Biochemist: The target is an S1 motif domain-containing protein, with this sequence: MRGWATMSPDAWSLLDGRAERARRSWTETKSALPVGERVRARVLATIRFGVFVEIDGQPDALGLVEIATLPRGGELPAIGVYLDLVVVNHADHNRQVRLRPATEAVE

The starting design is an 87-residue minibinder: PEKLLKKVKKESKPMYDSLLEVKKLLENEKDFSEAMDELMEIEDDHPKLLKKNKKDIKKFIKDLVKDKKNSQFRDFAVFMDSFLDVV

Computed backbone of the complex, before any changes:
């Protein structure tokens, strides 16, 4: 299965300088987005190991939803789509907010 | 980067060849997607060796890009560091 449009050949380029911005904002990001926080985020880039997102309220932060946390058998969310997510970890070594889909069990 | 390549050559010639290709592609500065593909193909071909060496490979990539001014190198390094986290 090759060459289908769920992954851009230049997906890393969609980060658009965010690695540097995420580094500069890291202390603020961790303070604003504690583990367990629910966030709304917009898809920046998709790749076979996950989905990179921009987080509402912390636009310089870099979020990553690992592929294992997404529904199996479905397509990856399209670039620009908004997701409802929960902060699961602060990855200090590369200044990333790790996220998972929020459950819809809050009823 | 030459000492790391020499070390990997002792462990696996095919993996050494792939890492050498990554180095050459990054020095070309326009083949980031191809360098990404080469690194991710190591997982397909040598998953245990990739996992064993992932910290050294993170440093290898970081060292190759640290003196480059173009912000695309920083994004590439973070992107691949994220890949190696998942390995």
């Amino acid at each position: 299965m090759r060459g289908w449009a769920t992954m851009s050949p230049d997906a890393w380029s969609l980060l658009d300088g965010r690695a540097e911005r995420a580094r500069r904002s890291w202390t603020e990001t961790k303070s604003a987005l504690p583990v367990g926080e629910r966030v709304r985020a917009r898809v920046l880039a998709t790749i076979r190991f996950g989905v990179f997102v921009e987080i509402d309220g912390q636009p310089d932060a870099l979020g990553l939803v690992e592929i294992a946390t997404l529904p199996r058998g479905g397509e990856l969310p399209a670039i620009g789509v908004y997701l409802d997510l929960v902060v699961v970890n602060h990855a200090d070594h590369n200044r990333q907010v790790r996220l998972r889909p929020a459950t819809e069990a809050v009823e | 980067p030459e000492k790391l390549l020499k070390k990997v050559k002792k462990e696996s010639k095919p993996m050494y060849d792939s890492l050498l290709e990554v180095k050459k592609l990054l020095e070309n500065e326009k083949d980031f997607s191809e360098a990404m593909d080469e690194l991710m193909e190591i997982e397909d071909d040598h998953p245990k060796l990739l996992k064993k060496n992932k910290k050294d490979i993170k440093k290898f990539i970081k060292d190759l890009v640290k003196d480059k001014k173009n912000s695309q190198f920083r994004d590439f390094a973070v992107f691949m560091d994220s890949f190696l986290d998942v390995v």

How does it sit on the target?

Structural biologist: All the structures and binding effects here are computed, not measured. Binder helices 3 and 5 cover a hydrophobic patch formed by the target's Trp12, Ile47, Phe49 and Phe52. Around it, the binder makes salt bridges to target Glu20, Arg48 and Arg98.

Biochemist: Is the first step, S33Q+S82D+F83L, predicted to strengthen binding?

Structural biologist: No, predicted binding is far weaker. At the start, binder Ser33 hydrogen-bonds to target Pro9 and Asp10, Ser82 meets target Phe52 and Gln96, and Phe83 rests on target Phe49. The variant cannot be placed reliably. Burying a charge at 82 could be costly, but no single replacement can be blamed.

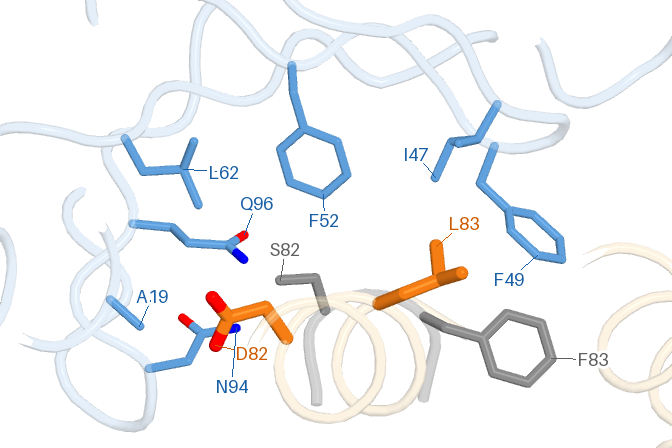
S82D and F83L near target Phe49, Phe52 and Gln96, with old side chains gray, new ones orange and target residues blue. Each close-up shows one of several predicted models, with close polar atoms joined by dashes; the text follows the consensus of the predictions, so the two can differ.

Biochemist: True or false: D75S weakens binding.

Structural biologist: True, in the prediction. Binder Asp75 hydrogen-bonds to the target backbone from Asp16 through Ala19. Serine lies against target Trp12 instead and the binder shifts, probably because one hydroxyl cannot sustain that network.

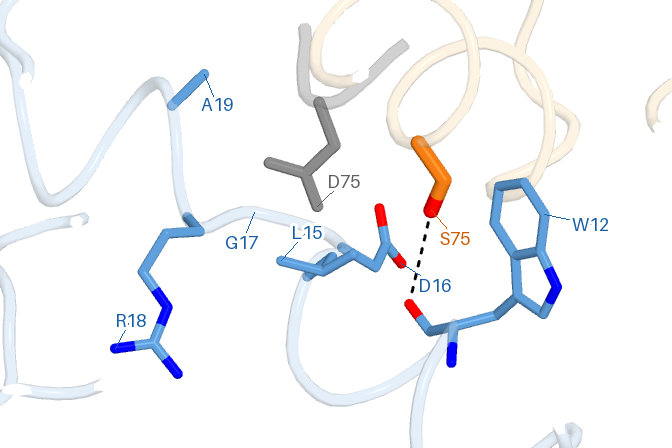
D75S beside target Trp12 and Leu15 through Ala19.

Biochemist: A colleague expects F79S to bind more poorly than the working design. Does it?

Structural biologist: Yes, modelled binding is weaker. Binder Phe79 reaches target Ala11, Trp12, Leu15, Ile47, Phe49 and Phe52. Serine retains only Trp12 and Phe52, and a small polar group presumably suits this greasy patch poorly.

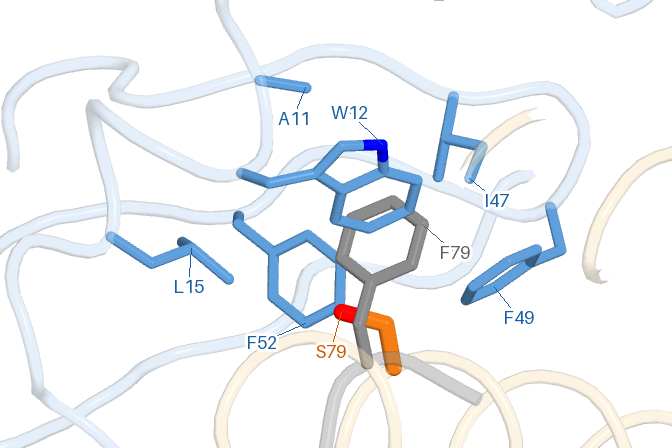
F79S among target Trp12, Ile47, Phe49 and Phe52.

Biochemist: Does D85K bind more strongly?

Structural biologist: No, it is predicted to bind far more weakly. Binder Asp85 pairs with target Arg98 and hydrogen-bonds to His93 and Asn94. No dependable arrangement emerges with lysine, whose positive charge likely turns the attraction to Arg98 into repulsion.

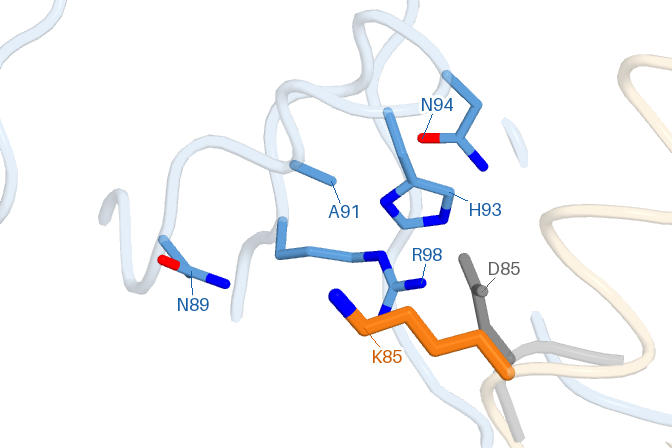
D85K near target His93, Asn94 and Arg98.

Biochemist: True or false: D75N makes a weaker binder.

Structural biologist: True, computed binding falls. Asparagine hydrogen-bonds to the target backbone at Trp12 rather than Asp16 through Ala19, and binder Arg74 loses its salt bridge to target Glu20. Aspartate's shape without its charge seems insufficient to hold the original contacts.

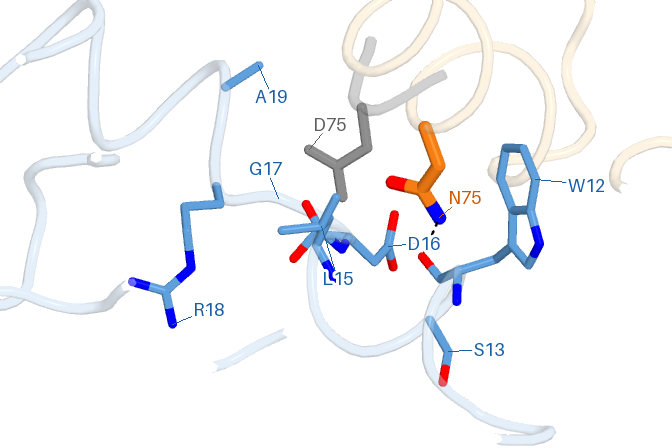
D75N alongside target Trp12 and Leu15 through Ala19.

Biochemist: Is S82L a poorer binder, as my colleague suspects?

Structural biologist: Yes, far poorer by prediction. Binder Ser82 fits against target Phe52 and hydrogen-bonds to Gln96. Leucine lacks the hydroxyl and may be too bulky, though the resulting complex is too uncertain to confirm that.

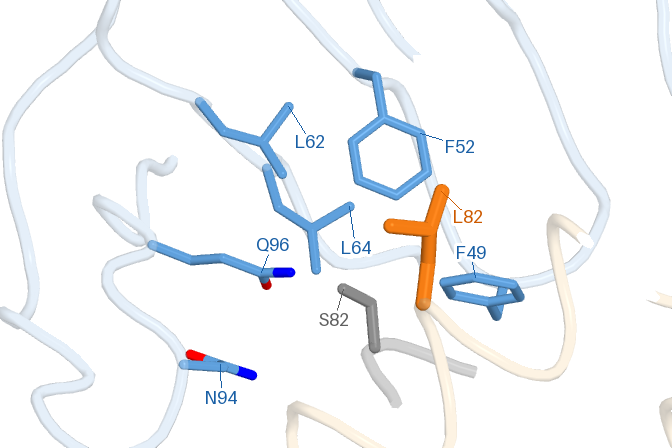
S82L near target Phe52, Leu62 and Gln96.

Biochemist: Is M40Q+D75Q+V78S expected to bind more tightly?

Structural biologist: No, it is expected to bind much more weakly, with no well-defined placement. Binder Met40 normally covers target Ile47, Arg48 and Phe49, while Val78 touches target Ala19. Making both polar plausibly sacrifices hydrophobic contact, but that effect cannot be separated from losing binder Asp75.

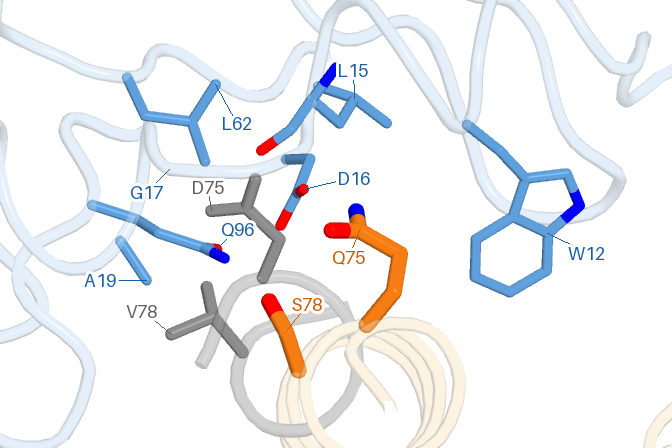
D75Q and V78S near target Leu15, Gly17 and Ala19.

Biochemist: True or false: E43S+R74F loosens binding.

Structural biologist: True, as modelled. Binder Glu43 pairs with target Arg48, and binder Arg74 with target Glu20. The serine only grazes Arg48, and the phenylalanine scarcely reaches target Ala19. Binder Met40 also loses its backbone hydrogen bond to Arg48. Lost charge pairing is a likely cause. The starting sequence remains the working design.

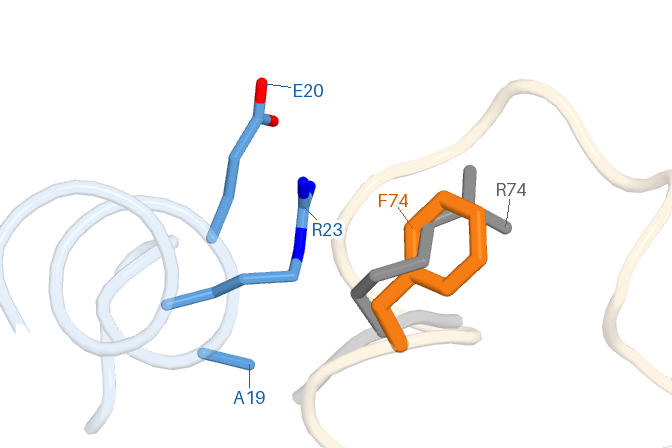
R74F near target Ala19, Glu20 and Arg23.

Biochemist: My colleague thinks M40F+F79V binds more poorly. Do you agree?

Structural biologist: No, it is predicted to bind more strongly, and it becomes the working design. Binder Phe40 keeps methionine's contacts with target Ile47, Arg48 and Phe49. Binder Val79 reaches less far than phenylalanine but still meets target Trp12, Phe49 and Phe52, while binder Met36 gains target Thr6 and Met7. Redistributing hydrophobic bulk may seat the helices better, although neither replacement is tested alone.

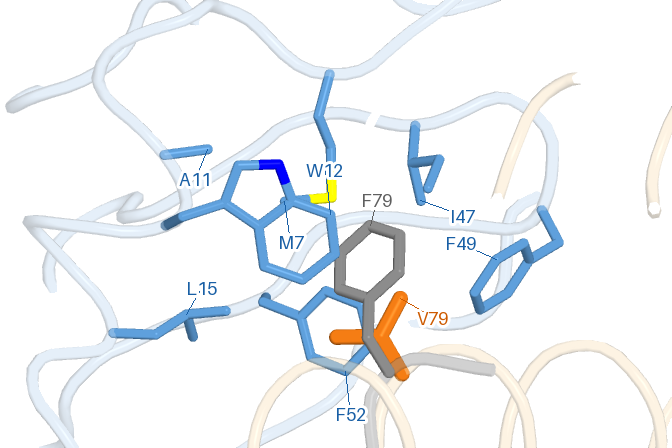
F79V among target Trp12, Phe49 and Phe52.

Biochemist: Does adding M36F strengthen binding?

Structural biologist: No, predicted binding is comparable, so methionine stays. The ring keeps target Ile47 and exchanges Thr6 and Met7 for Trp12, apparently an even trade.

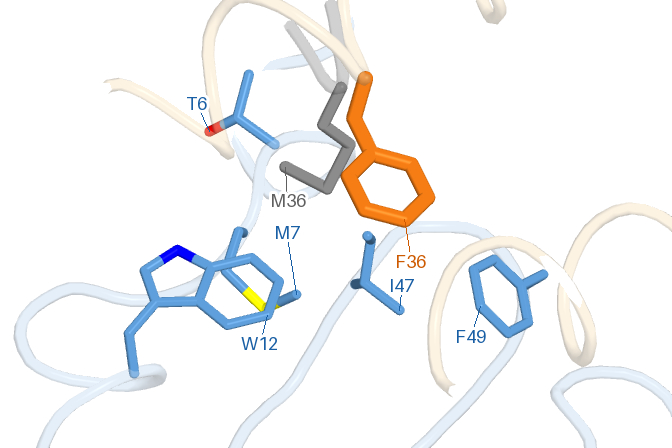
M36F near target Thr6, Met7, Trp12 and Ile47.

Biochemist: True or false: V79L reduces affinity.

Structural biologist: True, computed affinity drops. Leucine gains target Ala11 and Ile47 but gives up Trp12, and binder Met36 leaves target Thr6 and Met7. With Phe40 in the binder, compact valine seems the better fit, and it stays.

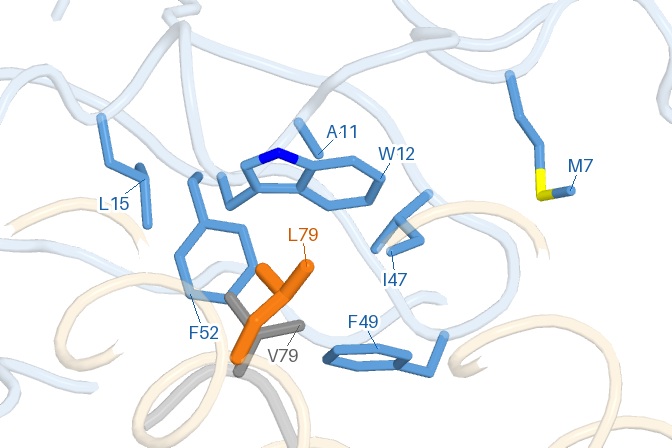
V79L among target Ala11, Trp12, Ile47 and Phe52.

Biochemist: Does F32P bind less well, as my colleague supposes?

Structural biologist: No, modelled binding improves, and proline is carried forward. Like phenylalanine, it leans on target Trp12. Binder Val86 regains target Phe49, while binder Gln72 loses a hydrogen bond to the Trp12 backbone. These contacts do not clearly explain the gain.

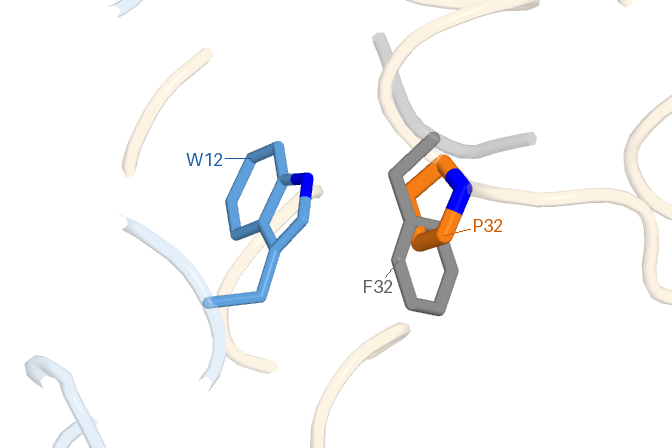
F32P beside target Trp12.

Biochemist: Is M36F+D44A a stronger binder?

Structural biologist: No, it is predicted to be far weaker. Binder residue 36 moves from target Met7 and Trp12 to Thr6 and Ile47. Target Arg48 loses both its salt bridge to binder Asp44 and its backbone hydrogen bond with binder Phe40. I suspect D44A, since M36F alone changes little, though that comparison predates Pro32.

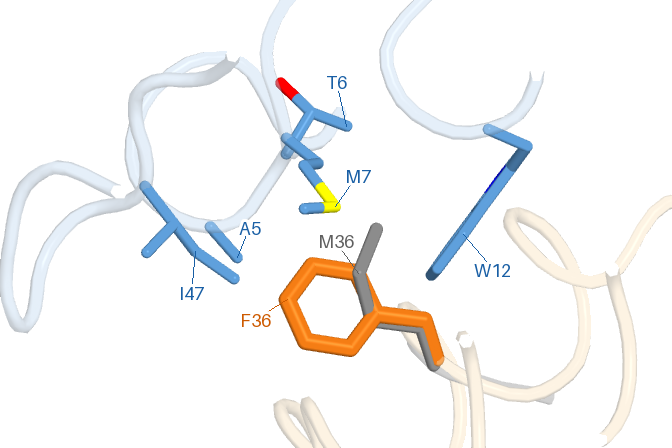
M36F alongside target Thr6, Met7, Trp12 and Ile47.

Biochemist: True or false: S33D+E41R+D75G weakens binding.

Structural biologist: False, predicted binding strengthens, and all three enter the working design. Binder Asp33 rests against target Trp12, where serine made a hydrogen bond. Neither residue at binder position 41 has a lasting target contact. Binder Gly75 gives up aspartate's bonds to the target backbone, but binder Ser71 now engages target Ser13 and Asp16, and binder Arg74 also reaches Asp16. Removing the side chain may permit a fit that serine and asparagine do not, though this step cannot isolate that.

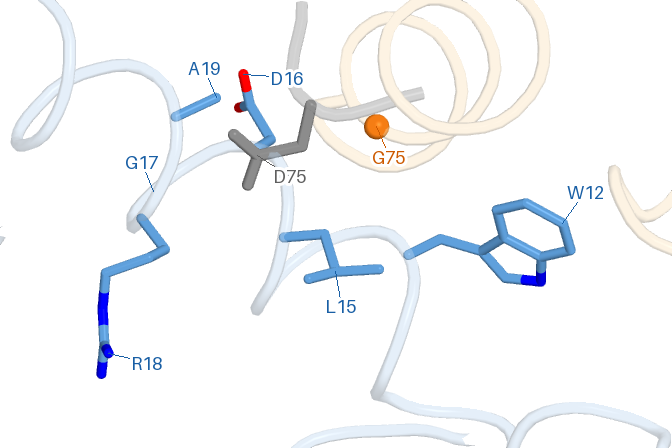
D75G beside target Trp12 and Leu15 through Ala19.

Biochemist: My colleague expects poorer binding from S71Y. Is that so?

Structural biologist: Yes, the computed loss is large. Binder Ser71 hydrogen-bonds to target Ser13 and nestles against Asp16. Tyrosine still touches Ser13 but loses both that bond and Asp16, suggesting that its ring is too large here.

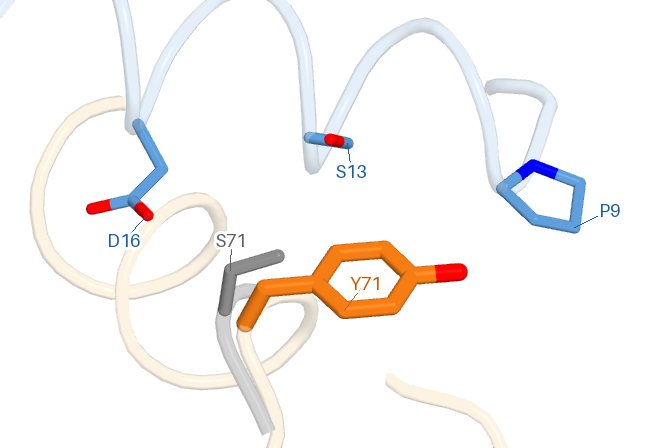
S71Y near target Pro9, Ser13 and Asp16.

Biochemist: Does the reversal D33S bind more strongly?

Structural biologist: No, modelled binding barely shifts, so aspartate stays. Serine trades target Trp12 for contact with Thr6 and a hydrogen bond to the Met7 backbone. The earlier gain therefore probably owes little to S33D.

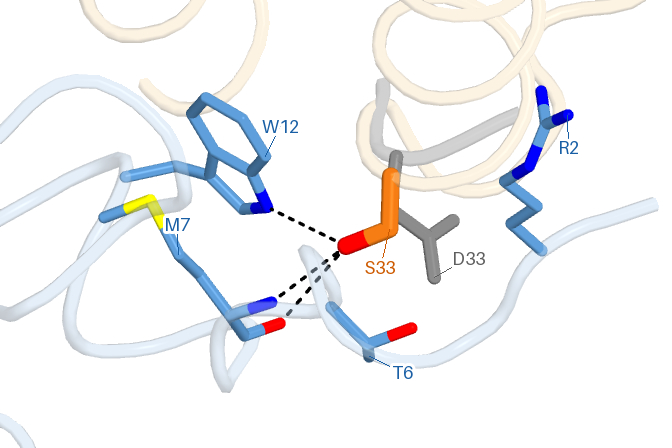
D33S near target Thr6, Met7 and Trp12.

Biochemist: Which design ranks highest overall?

Structural biologist: The one carrying F32P+S33D+M40F+E41R+D75G+F79V: PEKLLKKVKKESKPMYDSLLEVKKLLENEKDPDEAMDELFRIEDDHPKLLKKNKKDIKKFIKDLVKDKKNSQFRGFAVVMDSFLDVV

It is predicted to bind far better than the start, with a confidently modelled interface.

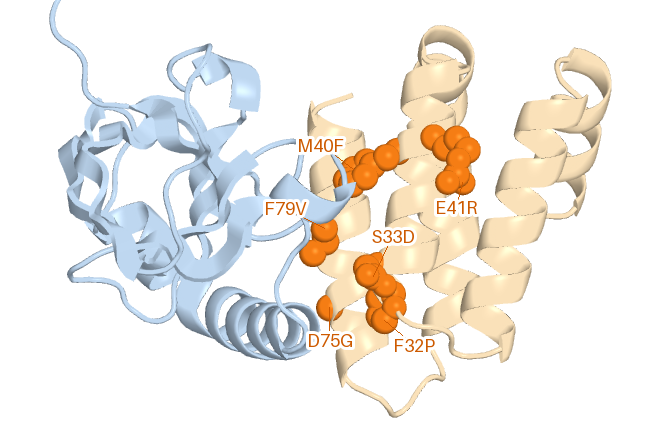
The final complex, with the target pale blue, the binder pale orange and side chains that differ from the start as orange spheres.

Biochemist: What does this target want from a binder?

Structural biologist: The predictions favor a hydrophobic core: binder Pro32, Met36 and Phe76 on target Trp12, binder Phe40, Phe83 and Val86 around target Phe49, and a compact Val79 touching both. They favor acidic side chains at binder 43 and 44 facing target Arg48, and at 85 facing target Arg98, with binder Arg74 pairing with target Asp16. Small hydrogen-bonding serines suit binder 71 and 82. At binder 75, aspartate outranks serine and asparagine, while the best combination uses glycine.

They argue against bulk at binder 71 or 82, serine or leucine at 79, a positive charge at 85, and combinations that remove the salt bridges to target Arg48.